# Reading an antibody interface against an SH3 domain-binding glutamic acid-rich-like protein

The starting design is an antibody Fv, a pair of heavy and light variable domains, with no reliably modeled position on its target. That target is an SH3 domain-binding glutamic acid-rich-like protein from Sedentaria. All structures and binding effects here are computed predictions, not measurements.

Target sequence: MVIKVYVSLVSGNVLMKVKQEHIRRILDVKKIPYEEIDLASPMCKEEKKFMQEKLKMAEEDLPALPPQIFKDKEHRGDYDGFFHALEAEELYSYLDIDVPKHEVEYIRKLESHRA

Starting design: VH: EVQLVQSGAEVKKPGASVKVSCKASGYDFKFSYIYWVRQAPGQGLEWIGEILIDSSYTNFNEKFKSRATLTVDTSTSTAYLELSSLRSEDTAVYYCARGRPFKYWGQGTLVTVSS VL: DIQMTQSPSSLSASVGDRVTITCKASQNIRNYLAWFQQKPGKAPKGLIYSASKLQSGVPSRFSGSGSGTDFTLTISSLQPEDFATYYCQQYGSNPRTFGQGTKVEIK

H: and L: mark the antibody's heavy and light chains, and residues without a prefix belong to the target. Numbering runs sequentially along each chain. Each variant is built on, and compared with, the best design so far, called the working design.

## 1. What do H:F29→Q and L:K53→H do together?

The variant ranks lower. It trades an aromatic ring in CDR-H1 for a polar amide and removes most of a positive charge from CDR-L2. Neither design settles into a dependable pose, so contacts cannot explain the drop.

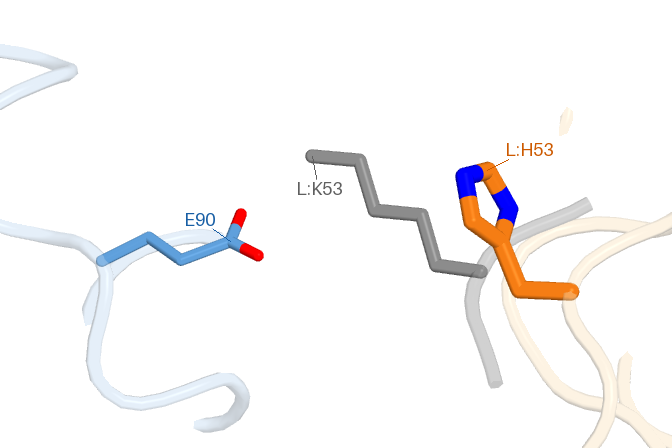
L:K53→H is shown with target E90, with the old side chain in gray, the new one in orange and target residues in blue. Throughout, dashed lines are the polar contacts of just the one model drawn; the discussion ignores those that don't recur across predictions.

## 2. How does H:G99→V fare with L:R30→I?

This pair ranks below the working design. Both edits introduce branched hydrophobic side chains, replacing a flexible glycine in CDR-H3 and a charged arginine in CDR-L1. The pose stays uncertain, and neither edit can be singled out.

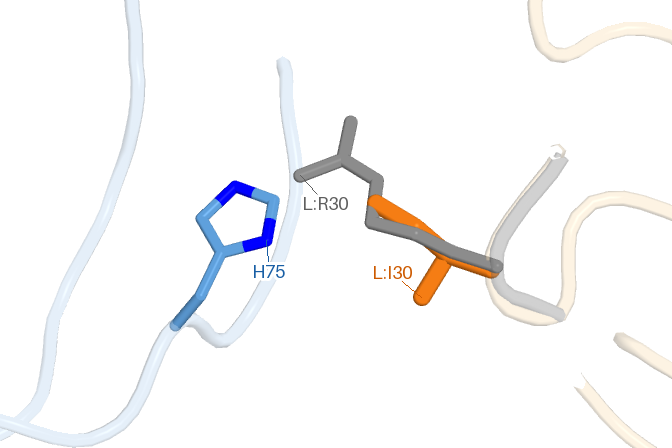
L:R30→I is shown with target H75, with the old binder superimposed on the new pose.

## 3. What happens with H:Y57→F?

The ranking hardly moves. This CDR-H2 edit removes a hydroxyl and keeps the ring, and the binder's placement remains unresolved. The starting design stays in place.

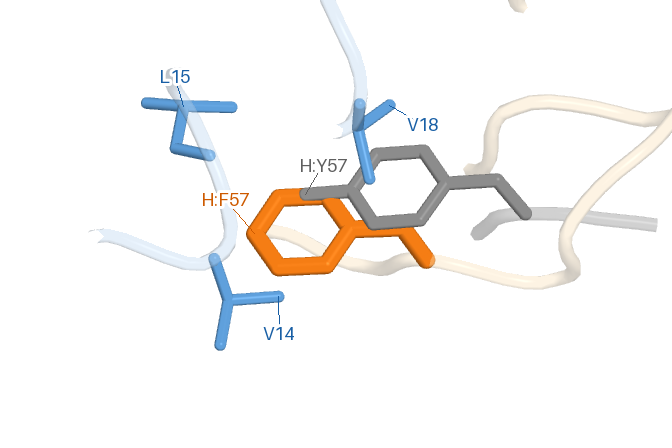
H:Y57→F is shown with target V14, L15 and V18.

## 4. Where do H:S55→E and L:Y32→H lead?

They lead to a lower rank. CDR-H2 gains a negative charge, while CDR-L1 gets a smaller, more polar ring. Without a trustworthy pose on either side of the change, the cause is unknown.

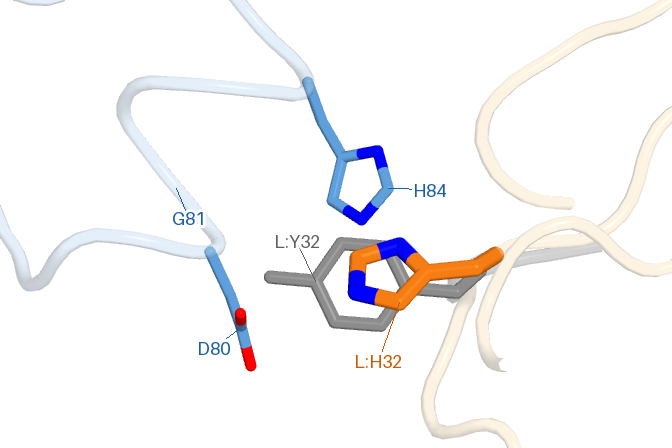
L:Y32→H is shown with target D80, G81 and H84.

## 5. What comes of H:Y33→K plus L:R30→T?

The combination ranks lower and is set aside. It adds a positive charge to CDR-H1 in place of a ring and removes one from CDR-L1. Again, there are no reliable contacts to interpret.

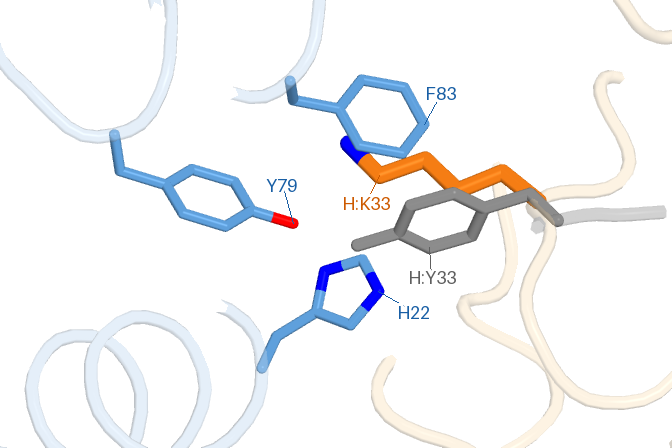
H:Y33→K is shown with target H22, Y79 and F83.

## 6. What does L:Y32→K change?

This variant is predicted to bind more tightly and becomes the working design. A well-defined pose now appears, with the CDR-L1 lysine forming salt bridges to target D78 and D80.

These aspartates make an acidic patch where a loop meets a helix. Lysine's flexible chain and positive tip suit such a patch, and probably anchor the binder. Tyrosine has no such charge, and the histidine tried earlier would be mostly neutral.

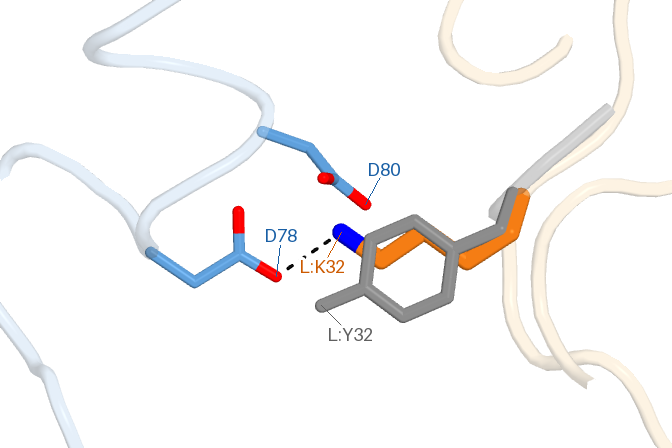
L:Y32→K is shown with target D78 and D80, with the old binder superimposed on the new pose.

## 7. How does H:Y57→F fare alongside L:N94→D?

The pair ranks higher, and both edits are carried forward. H:F57 rests against the same helical residues as the tyrosine did, target V14, L15 and V18, a hydrophobic patch well suited to a plain ring. In CDR-L3, L:D94 touches L15, whereas the asparagine had no lasting contact.

An aspartate against leucine is no obvious chemical gain. H:Y57→F alone made little difference earlier, but that was before the pose settled, so the credit cannot be divided.

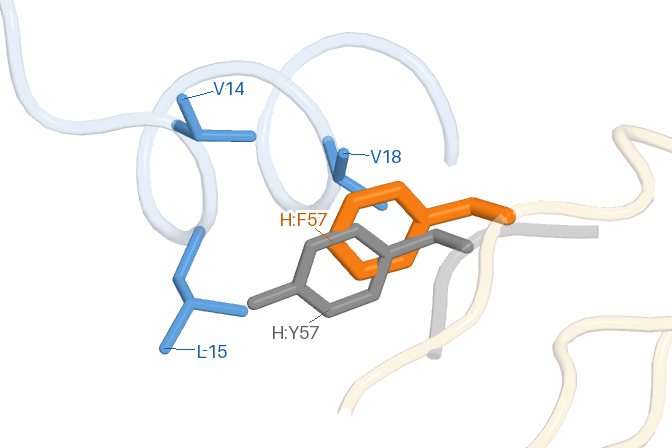
H:Y57→F is shown with target V14, L15 and V18.

## 8. What is the effect of H:Y33→L with H:G99→T?

Predicted binding is much weaker. H:Y33 hydrogen-bonds to target Y79 and lies against both Y79 and F83, while leucine keeps only the F83 contact. H:T99, like the glycine, just grazes E87.

Backbone hydrogen bonds also vanish between H:F31 and target H22, and between H:R100 and target E87. Replacing glycine may distort CDR-H3, which would fit the earlier drop involving valine, but neither substitution is tested alone.

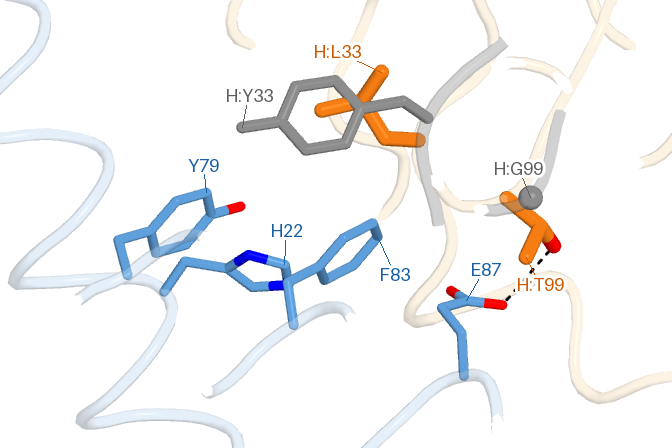
H:Y33→L and H:G99→T are shown with target H22, Y79, F83 and E87.

## 9. How does H:R100→H compare?

It ranks higher and joins the working design. The CDR-H3 arginine contacts target H84 and A88, with a backbone hydrogen bond to E87. Histidine instead nestles against D80, F83 and H84, hydrogen-bonds to D80 and makes a backbone hydrogen bond with H84. Elsewhere, H:S32 gains a hydrogen bond to E87.

A compact polar ring seems to fit this partly aromatic helix face better than a long charged chain does.

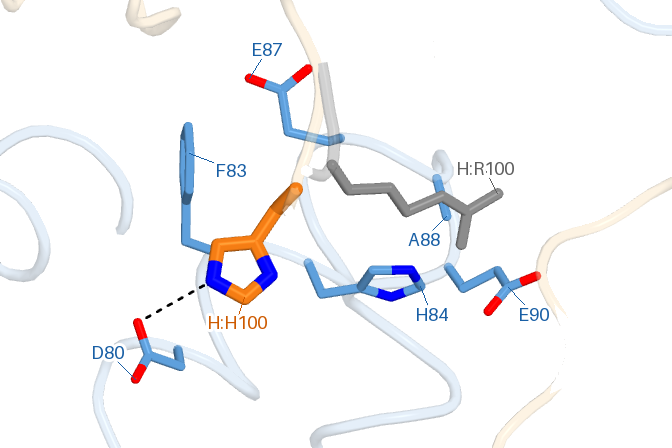
H:R100→H is shown with target D80, F83, H84, E87, A88 and E90.

## 10. What follows from L:Y91→S?

The variant ranks about level, so the tyrosine stays. Its ring in CDR-L3 lies against target D80, a contact the small serine loses. H:H100 gives up its hydrogen bond to D80 and gains one to H84, while L:R30 picks up target L65. These adjustments may offset the loss, or the ring may contribute little.

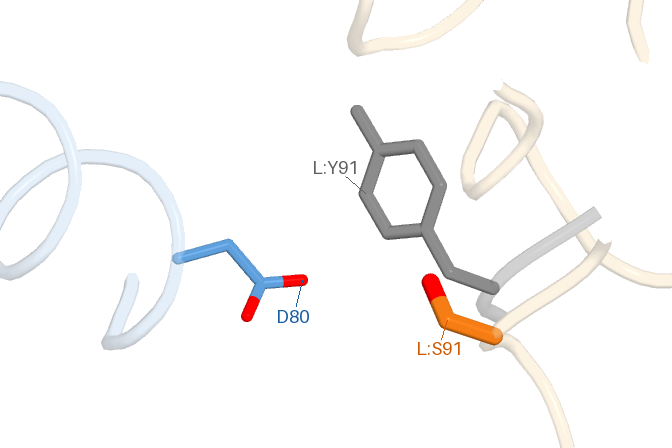
L:Y91→S is shown with target D80.

## 11. What about H:Y33→V?

Predicted binding is essentially unchanged, and the edit is not kept. Valine holds on to target F83 but cannot make the tyrosine's hydrogen bond to Y79. H:D54 gains contact with target R25.

The Y79 bond therefore looks dispensable here. That casts more suspicion on H:G99→T in variant 8, although leucine and valine need not behave alike.

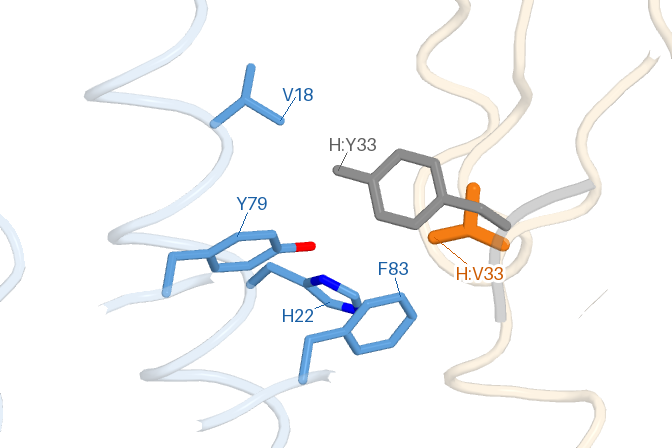
H:Y33→V is shown with target V18, H22, Y79 and F83.

## 12. What do H:Y33→W and L:R30→Y do as a pair?

Together they are predicted to bind more tightly, and both enter the working design. Tryptophan preserves the hydrogen bond to target Y79 and the contact with F83. L:R30 touches only L62, whereas tyrosine spreads across D61, L62 and P63, offering a flat surface that suits leucine and proline.

More of the light chain now engages this target loop. L:N31 forms a backbone-to-backbone hydrogen bond with D61, L:K32 meets P63, and L:K53 makes a salt bridge with E60. H:S32 loses its bond to E87. The broader loop contact plausibly explains the gain, though neither edit is isolated.

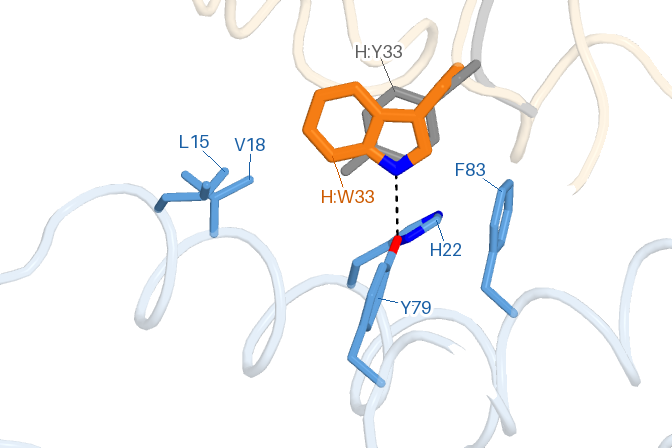
H:Y33→W is shown with target L15, V18, H22, Y79 and F83.

## 13. Does H:K30→Q make a difference?

It makes very little difference to the rank, and the lysine remains. That CDR-H1 side chain only brushes target V29, and glutamine makes no persistent contact, as expected at an interface's edge. H:F31 gains contact with target L86 and H:S32 regains its bond to E87, with no clear benefit.

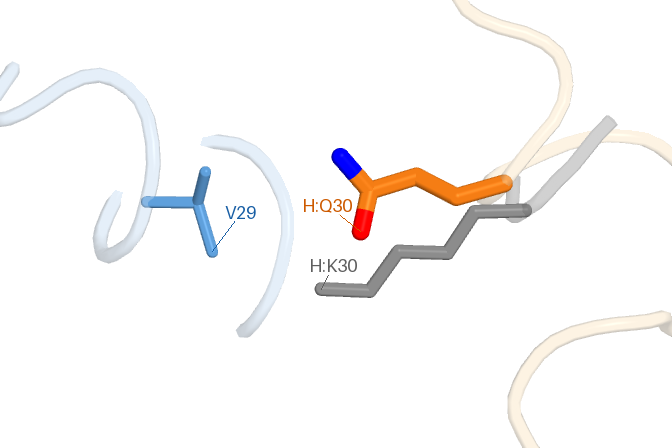
H:K30→Q is shown with target V29.

## 14. How do H:F31→L and H:D54→E fare?

They rank alongside the working design and are not adopted. In CDR-H1, leucine retains the backbone hydrogen bond to target H22 and the contact with V29, but loses I26. In CDR-H2, the longer glutamate preserves the salt bridge to R25 and also leans against it. The bond from H:S32 to E87 returns.

Each edit conserves its position's basic chemistry, which may explain the tolerance, though opposing effects could also cancel.

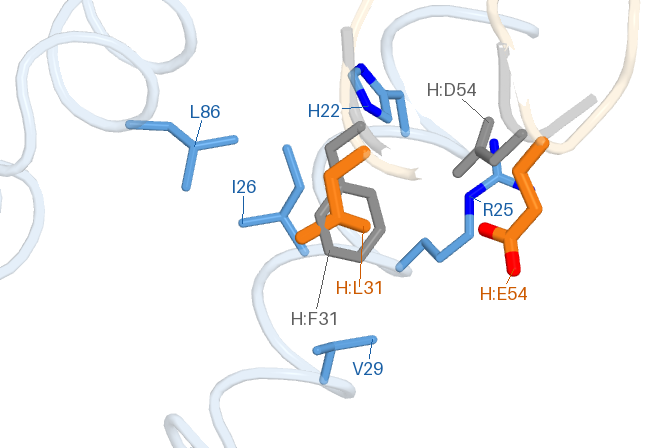
H:F31→L and H:D54→E are shown with target H22, R25, I26, V29 and L86.

## 15. What results from H:F57→L with L:S50→P?

The variant ranks far lower. Phenylalanine covers target V14, L15 and V18, but leucine reaches only V18. The CDR-L2 serine skims E60, while proline has no stable contact.

Other losses include the salt bridges from H:R98 to E87 and from L:K53 to E60, and the hydrogen bond from L:Y49 to target H84. Proline's constrained backbone may disturb its neighbors while leucine leaves the hydrophobic patch exposed. Either or both could be responsible.

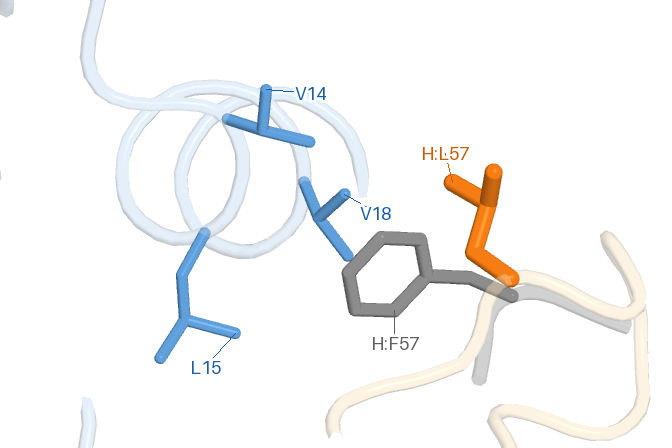
H:F57→L is shown with target V14, L15 and V18.

## What this target wants from a binder

The best design overall is variant 12, carrying H:Y33→W, H:Y57→F, H:R100→H, L:R30→Y, L:Y32→K and L:N94→D. It ranks far above the start and has a confidently predicted interface.

Final design: VH: EVQLVQSGAEVKKPGASVKVSCKASGYDFKFSWIYWVRQAPGQGLEWIGEILIDSSFTNFNEKFKSRATLTVDTSTSTAYLELSSLRSEDTAVYYCARGHPFKYWGQGTLVTVSS VL: DIQMTQSPSSLSASVGDRVTITCKASQNIYNKLAWFQQKPGKAPKGLIYSASKLQSGVPSRFSGSGSGTDFTLTISSLQPEDFATYYCQQYGSDPRTFGQGTKVEIK

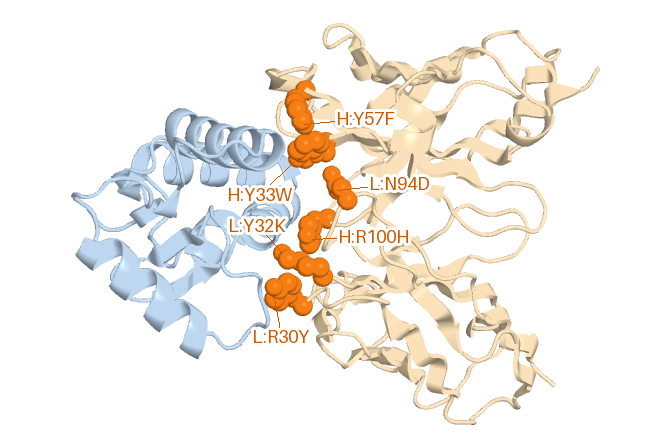
The whole final complex is shown with the target in pale blue, the binder in pale orange and side chains that differ from the start as orange spheres.

The predictions favor a positive charge at L:K32, facing target D78 and D80, and a compact polar ring at H:H100, against D80, F83 and H84. These preferences have the clearest support, since each comes from a lone edit.

They also favor aromatic coverage, with H:F57 on V14, L15 and V18, and L:Y30 on the D61–P63 loop, although both arrive in paired edits. H:W33 meets Y79 and F83, but valine's tolerance there suggests a ring is optional. H:F31 supplies hydrophobic contact with I26 and V29.

Complementary charges complete the modeled interface: H:D54 with R25, H:R98 with E87 and L:K53 with E60. The framework contributes too, with L:Y49 hydrogen-bonding to target H84 and L:S67 to D61. H:K30 and L:Y91 appear more forgiving.

The predictions argue against replacing H:G99 with a branched residue, and against combining a smaller side chain at H:F57 with proline at L:S50. Both cautions rest on paired edits, so the individual culprits remain uncertain.